# Minibinder design against a Flavonifractor sigma-70 region 2 protein

The target was an RNA polymerase sigma-70 region 2 domain-containing protein from an unclassified Flavonifractor. The sequence used may represent just one of its domains.

Target sequence: MSSMFRVTHDTKHADLPEILALSRTKNPTGFELLYARYYRLLFSTAYMVLRQESDAMDAVQNAALRLYTMDESLFPSDHELTWLHMVVKNEALMVLRKKKPEFRG

The site was a helical surface mixing aromatic, aliphatic and charged side chains. The binder was a helical minibinder of 63 residues.

Starting binder: NDKEQLLEILKFMRRFLQRMLREVIEEIEENGEEGDEIGQIFLRFFRHQIDRLDSMIERLENQ

Here is the predicted structure of the unmutated complex.
């Protein structure tokens, strides 16, 4: 990700609580910053569950979208990184369940 | 309503990823082929995510 993520005027001041607040208020800069600053971490979280590159990318994308669709009361007031790991892990488990449906007839 | 809000978010995500894809292509063209290992990873990454968003948007618009 050489220089492609440094264009927005707000990107140099953001950290995770700020990124999540942007997502909670439907500000699309939150998605840009999440990808620019946390994608590798989120991918690693999903990959530890899924062990498949394309599946892990899907889970990260699902998690990013979920930050824009979930009820705002579900956002954390602290422990934001741990919370974000749980959101990604849950999305990874959802991807895994779709690929291994239990006892479909 | 929820469908229109979701479509707006999906289309924003697609526009952002399309912009990122263009920037990767331009950067590769400016720097020549030598930096393209990492560039090819990003191209594949952004293309995959754009394709998923296209599918999600199409399905949602056809409801």
């Amino acid at each position: 990700m050489s220089s492609m993520f440094r264009v927005t005027h707000d990107t140099k001041h953001a950290d995770l609580p700020e990124i999540l607040a942007l997502s909670r208020t439907k500000n699309p800069t939150g998605f840009e910053l999440l990808y620019a600053r946390y994608y590798r971490l989120l991918f690693s979280t999903a990959y530890m569950v899924l062990r498949q590159e394309s599946d892990a990318m899907d889970a990260v994308q699902n998690a990013a979208l979920r930050l824009y669709t979930m009820d705002e009361s579900l956002f954390p007031s602290d422990h934001e990184l741990t919370w974000l790991h749980m959101v990604v892990k849950n999305e990874a488990l959802m991807v895994l369940r779709k690929k291994k449906p239990e006892f479909r007839g | 309503n929820d469908k229109e809000q979701l479509l707006e978010i999906l289309k924003f995500m697609r526009r952002f990823l399309q912009r990122m894809l263009r920037e990767v292509i331009e950067e590769i063209e400016e720097n020549g082929e030598e930096g393209d290992e990492i560039g090819q990873i990003f191209l594949r990454f952004f293309r995959h995510q754009i394709d998923r968003l296209d599918s999600m948007i199409e399905r949602l618009e056809n409801q």

All structures and outcomes were computed, so every statement about binding is a prediction and none is a measurement. Each trial mutated the current lead, the best design up to that point, and was compared with it.

## Trial 1: I41F

I41F, binder against the target: a large predicted improvement on the starting design. The start had no reliable docked arrangement, whereas the new Phe41, in binder helix 2, rested against target Phe43, Glu53 and Met57. A ring reaches farther than branched isoleucine, and may have helped settle the binder on this largely hydrophobic patch. The mutation was kept.

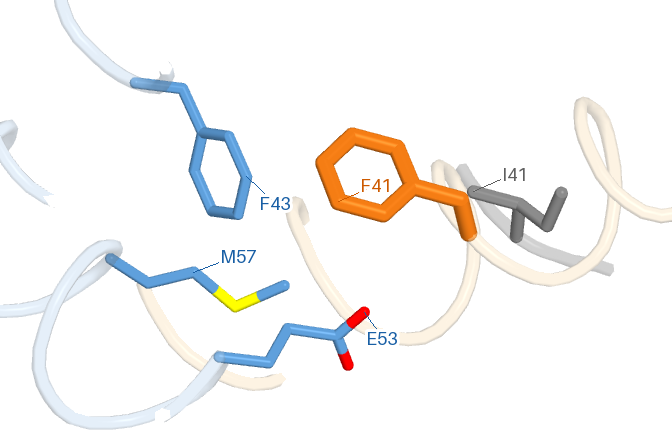
I41F beside target Phe43, Glu53 and Met57, with the old side chain gray, the new one orange and target residues blue. Here and below, any dashes link polar atoms that lie close in one sampled model; the discussion ignores those that don't recur across predictions.

## Trial 2: F12K

Evaluated F12K. Predicted verdict: a gain. In helix 1, Phe12 had touched target Pro28 and Glu32, while Lys12 touched only Pro28. Binder Gln5 also lost contact with target Lys26, and binder Glu27 with target Met1. Lysine may suit a position near an acidic residue, but no salt bridge appeared, and the contacts did not explain the gain. F12K was carried forward.

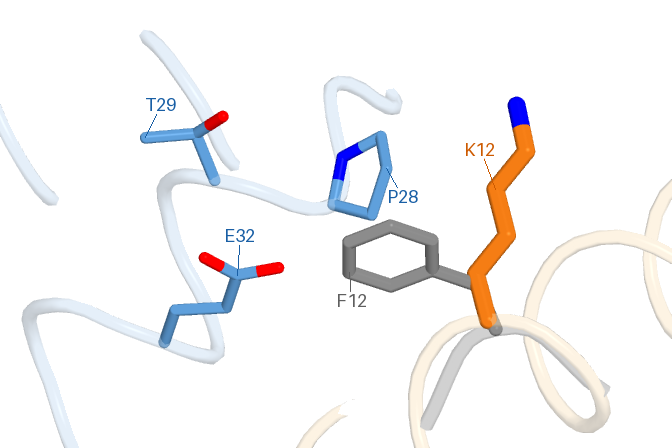
F12K with target Pro28, Thr29 and Glu32.

## Trial 3: L17F, F42D and L53A

What L17F, F42D and L53A did together was boost predicted binding. In helix 2, Phe42 had simply packed against target Tyr39. Asp42 kept that contact, hydrogen-bonded to the tyrosine and formed a salt bridge with target Arg40. In helix 1, Leu17 had touched target Phe31 and Tyr35, while Phe17 touched only Tyr35. Ala53 in helix 2, like the leucine before it, only grazed target Gln61.

Elsewhere, binder Phe46 gained packing on target Tyr39, binder Gln49 traded packing for a hydrogen bond with target Gln61, and binder Met13 lost target Tyr68. The new charge pair was a plausible contributor, but the trial could not apportion credit. All three mutations entered the current lead.

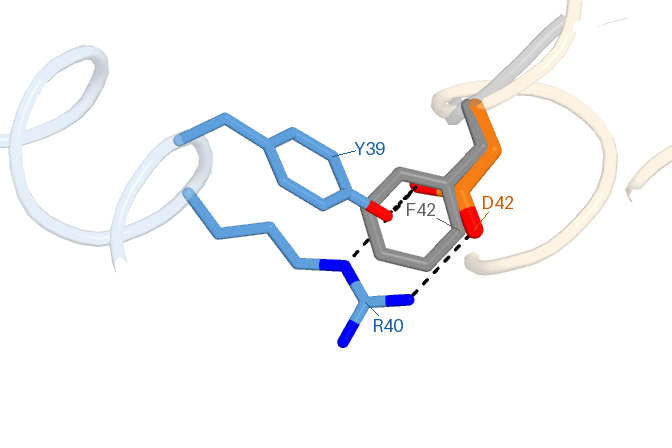
F42D with target Tyr39 and Arg40, the old binder laid onto the new pose.

## Trial 4: R19P, E23A and E26D

The predicted effect of R19P, E23A and E26D on binding, judged against the current lead, was neutral. All three lay in helix 1. Pro19 gave up the salt bridge from Arg19 to target Glu32. Ala23 lost the packing of Glu23 on target Phe5 and only brushed target Met1. Position 26 had no lasting contact either way, and binder Met13 gained target Tyr35. The lost contacts seemed dispensable in this combination, and the current lead stood.

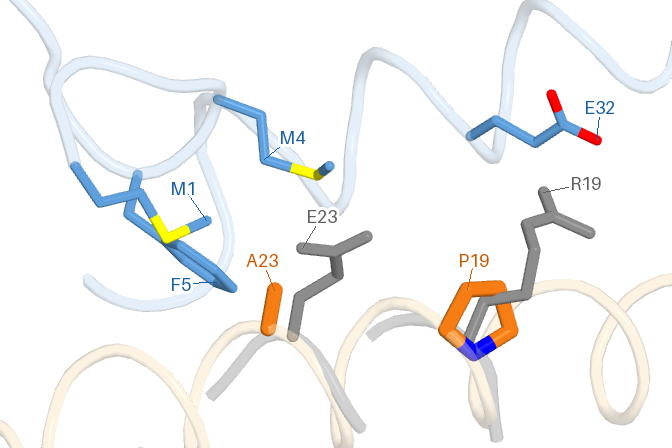
E23A and R19P with target Met1, Met4, Phe5 and Glu32.

## Trial 5: F16Y

F16Y, binder against the target: no predicted change from the current lead. Tyr16 preserved the packing of Phe16 from helix 1 onto target Phe31, Glu32 and Tyr35, and added a hydrogen bond to the Glu32 backbone. That bond may only have repaid the cost of taking a hydroxyl out of water. Phe16 stayed.

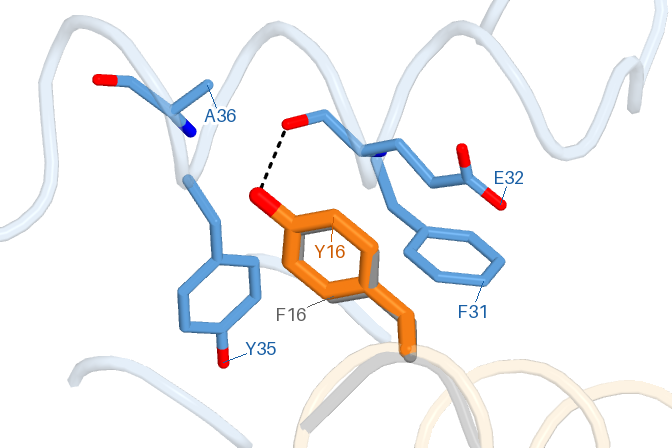
F16Y with target Phe31, Glu32, Tyr35 and Ala36.

## Trial 6: D42Y

Evaluated D42Y. Predicted verdict: a loss. Tyr42 still packed on target Tyr39 and hydrogen-bonded to both Tyr39 and Arg40, but it could not replace the aspartate's salt bridge. Binder Phe46 also lost its packing on target Tyr39, and binder Gln49 on target Tyr35. Together with trial 3, this suggested that a small acid suited the spot beside Arg40 better than a bulky ring. Asp42 was retained.

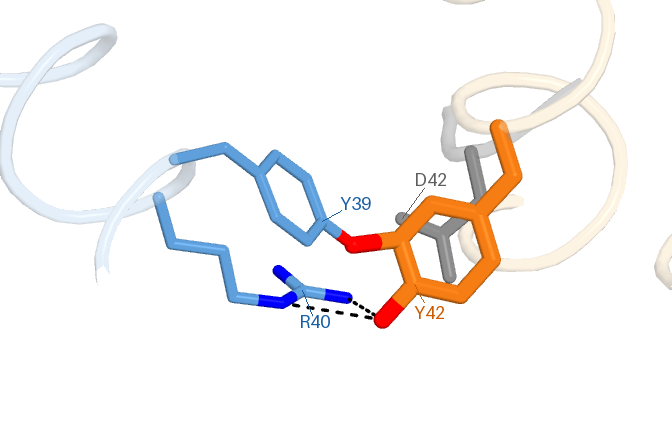
D42Y with target Tyr39 and Arg40.

## Trial 7: M13V, E23Q and E27R

What M13V, E23Q and E27R did was leave predicted binding about as it was. All were in helix 1. Met13 had spanned target Phe31 and Leu65, while the shorter valine reached only Phe31. Gln23 kept target Phe5 and added packing and a hydrogen bond to the backbone at target Arg6. Position 27, previously without a stable contact, now touched target Met4 but put a positive charge near target Arg40. Binder Val24 and Phe46 also gained target Phe5. Gains and losses may have cancelled, and none of the mutations was kept.

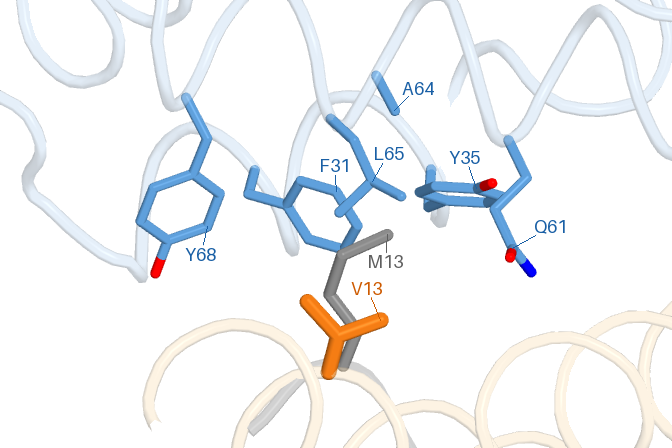
M13V with target Phe31, Tyr35, Gln61, Ala64, Leu65 and Tyr68.

## Trial 8: R22Q

The effect of R22Q on predicted binding was neutral. Neither side chain at this helix 1 position made a lasting contact with the target, which probably explained why removing the charge mattered little. Arg22 stayed.

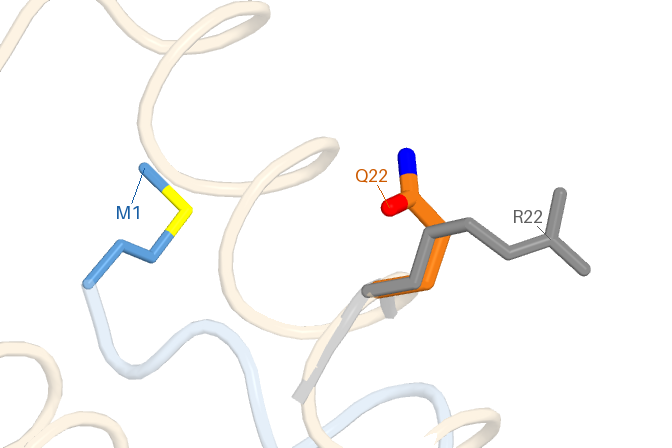
R22Q with target Met1.

## Trial 9: F41M

F41M, binder against the target: no predicted change from the current lead. Phe41 had packed on target Phe43 and Met57, whereas Met41 only grazed target Arg40. Binder Glu27 gained a salt bridge with target Arg6. This qualified the lesson of trial 1: the ring was not essential in this later background, perhaps because other contacts now held the binder in place. Phe41 was retained.

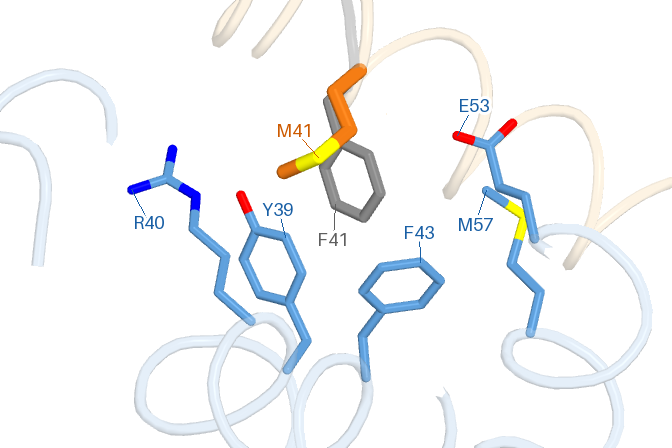
F41M with target Tyr39, Arg40, Phe43, Glu53 and Met57.

## Trial 10: L6R, F16L and R44Q

Evaluated L6R, F16L and R44Q together. Predicted verdict: neutral. In helix 1, Arg6 lost the leucine's faint contact with target Leu65, and the smaller Leu16 kept target Glu32 and Tyr35 but lost Phe31. In helix 2, Gln44 replaced a salt bridge to target Glu53 with a hydrogen bond and packed on target Met57.

Binder Ile9, Met13 and Phe17 gained target Thr69, Ala64 and Gln61, respectively. Binder Phe41 lost target Met57, binder Phe45 lost target Tyr35, and binder His48 lost its hydrogen bond to the target Ser54 backbone. The interface appeared to redistribute its contacts without net benefit, and the current lead stood.

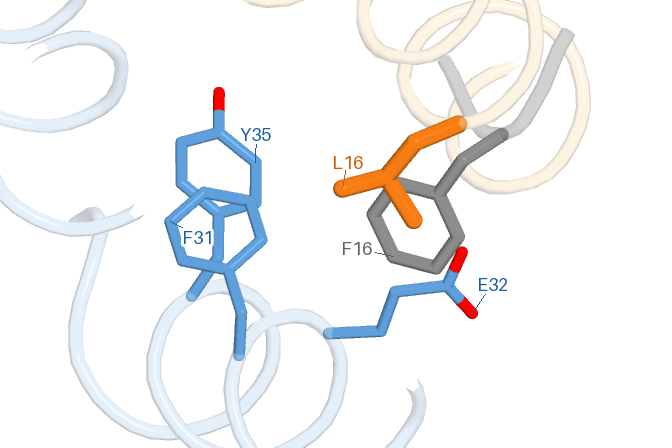
F16L with target Phe31, Glu32 and Tyr35.

## Trial 11: K11Y

What K11Y did was leave predicted binding essentially unchanged. Neither lysine nor tyrosine at this helix 1 position engaged the target, so the ring apparently had nothing there to pack against. Lys11 stayed.

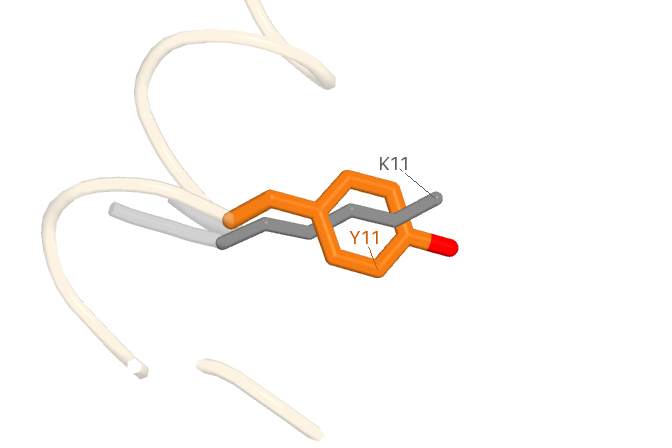
K11Y, with no target residue close enough to be drawn.

## Trial 12: E26W

Judged against the current lead, the predicted effect of E26W was neutral. Glu26 in helix 1 had no stable target contact, and even tryptophan only brushed target Ser3. The position was probably too peripheral for added bulk to help, and the mutation was dropped.

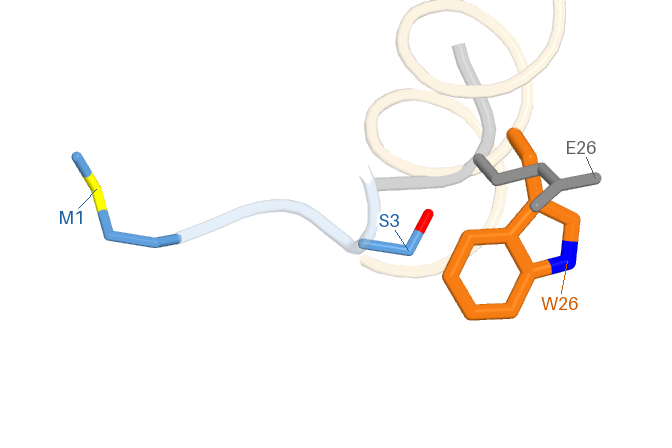
E26W with target Met1 and Ser3.

## Trial 13: L6F, F46K and M56P

L6F, F46K and M56P, binder against the target: a large predicted regression from the current lead. Before mutation, Leu6 in helix 1 had grazed target Leu65, while Phe46 and Met56 in helix 2 had packed on target Tyr39 and Leu65, respectively. The variant could not be placed reliably on the target, so no new contacts could be read. Proline may have disrupted helix 2, lysine may have been a poor substitute for aromatic packing, or Phe6 may have crowded its neighbors. No single cause was isolated, and all three were discarded.

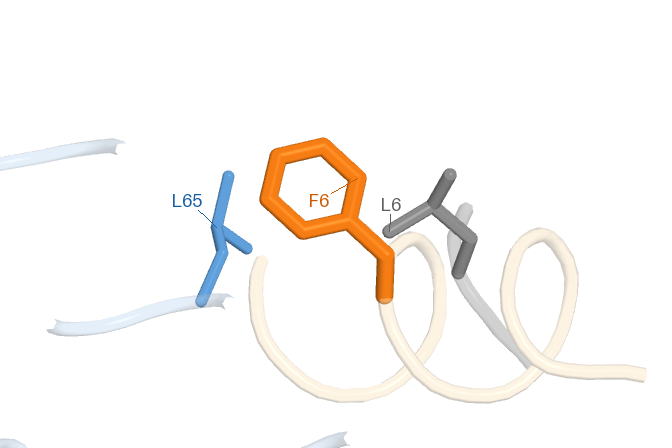
L6F with target Leu65, the variant laid onto the earlier design's pose.

## Trial 14: I38V

Evaluated I38V. Predicted verdict: neutral. Both side chains at this helix 2 position made only glancing contact with target Arg40, so trimming one carbon presumably removed little from the interface. Ile38 stayed.

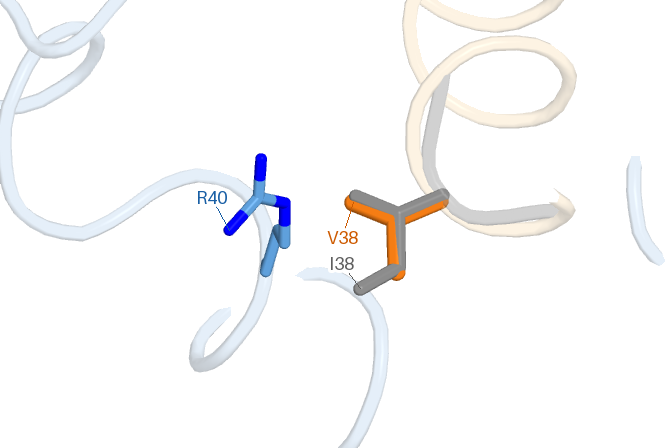
I38V with target Arg40.

## Trial 15: Q5R

What Q5R did was leave predicted binding about where it was. Gln5, early in helix 1, had just reached target Tyr68, and Arg5 found no steady partner. So marginal a contact seemed to be worth little. The mutation was not kept.

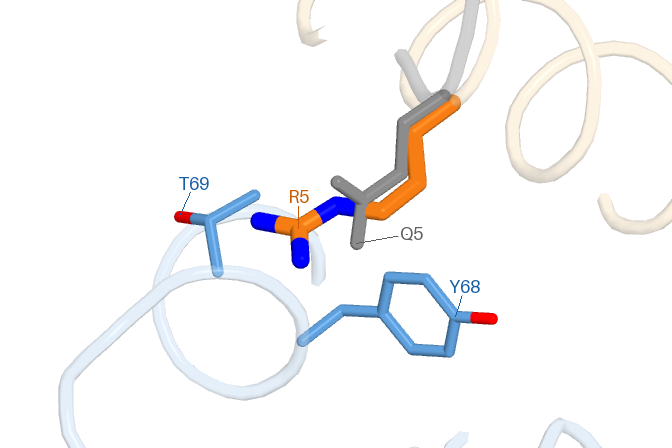
Q5R with target Tyr68 and Thr69.

## Trial 16: H48L

The predicted effect of H48L on binding, judged against the current lead, was a large reduction. In helix 2, His48 had packed on target Ser54 and Met57 and hydrogen-bonded to the Ser54 backbone and to Asp58. Leucine kept the packing but could form neither bond, probably leaving polar target groups covered without a partner. Since the Ser54 bond had vanished in trial 10 without a net penalty, the Asp58 bond may have mattered more. His48 was retained.

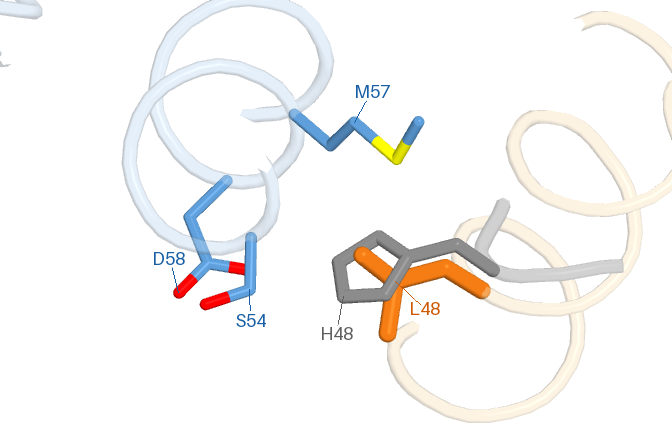
H48L with target Ser54, Met57 and Asp58.

## Trial 17: F41W

F41W, binder against the target: no predicted change from the current lead. Trp41 kept the phenylalanine's packing on target Phe43 and Met57, reached target Tyr39 and hydrogen-bonded to target Glu53. The site evidently had room for a larger ring, but the extra contacts brought no predicted benefit. Phe41 stayed.

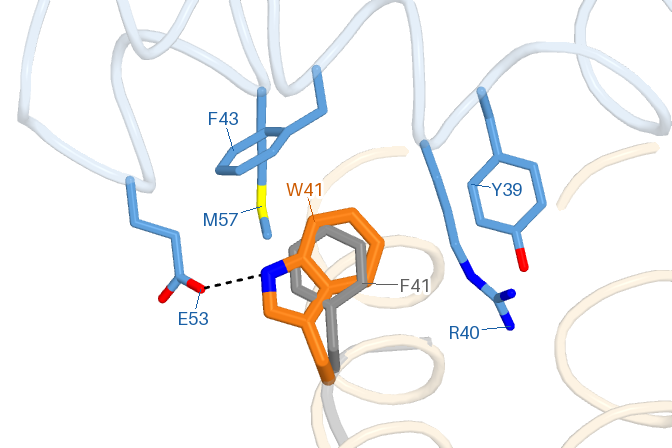
F41W with target Tyr39, Arg40, Phe43, Glu53 and Met57.

## The final design

The best design was the one from trial 3, carrying F12K, L17F, I41F, F42D and L53A. It was predicted to bind far better than the start, with a confidently modelled interface.

Final binder: NDKEQLLEILKKMRRFFQRMLREVIEEIEENGEEGDEIGQFDLRFFRHQIDRADSMIERLENQ

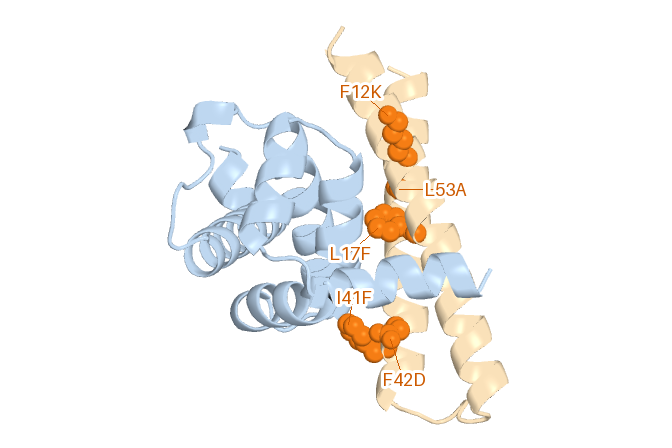
The whole final complex, with the target pale blue, the binder pale orange and side chains that differ from the start as orange spheres.

## What this target wants from a binder

The predictions favored hydrophobic packing combined with well-placed polar groups, and the clearest preferences lay in binder helix 2. Position 48 favored histidine, able to hydrogen-bond to target Asp58 and Ser54. Position 42 favored a small acid facing target Tyr39 and Arg40. At position 41, near target Phe43 and Met57, phenylalanine far outperformed the original isoleucine, although methionine and tryptophan later served about equally well.

Other helix 2 contacts were never tested individually. Binder Phe45 lay across target Tyr35, Tyr39, Met57 and Val60, while binder Phe46 and Met56 covered target Tyr39 and Leu65. Binder Gln49 hydrogen-bonded to target Tyr35, Met57 and Gln61, and binder Arg52 paired with target Asp58 and hydrogen-bonded to Gln61 and Asn62.

In helix 1, hydrophobic residues at binder positions 9, 10, 13, 16 and 17 covered target Phe31, Tyr35, Leu65 and Tyr68, with some latitude at 13 and 16. Lysine was favored over phenylalanine at 12. The salt bridges from binder Arg19 and Arg44 seemed dispensable in the combinations tried, and mutations at binder positions 5, 11, 22, 26 and 38 made little difference.

The predictions argued against leucine at 48, tyrosine at 42, and the combination of L6F, F46K and M56P. Extra contacts alone did not ensure a better design, and the modelled interface rewarded keeping suitable polar partners opposite target Arg40 and Asp58.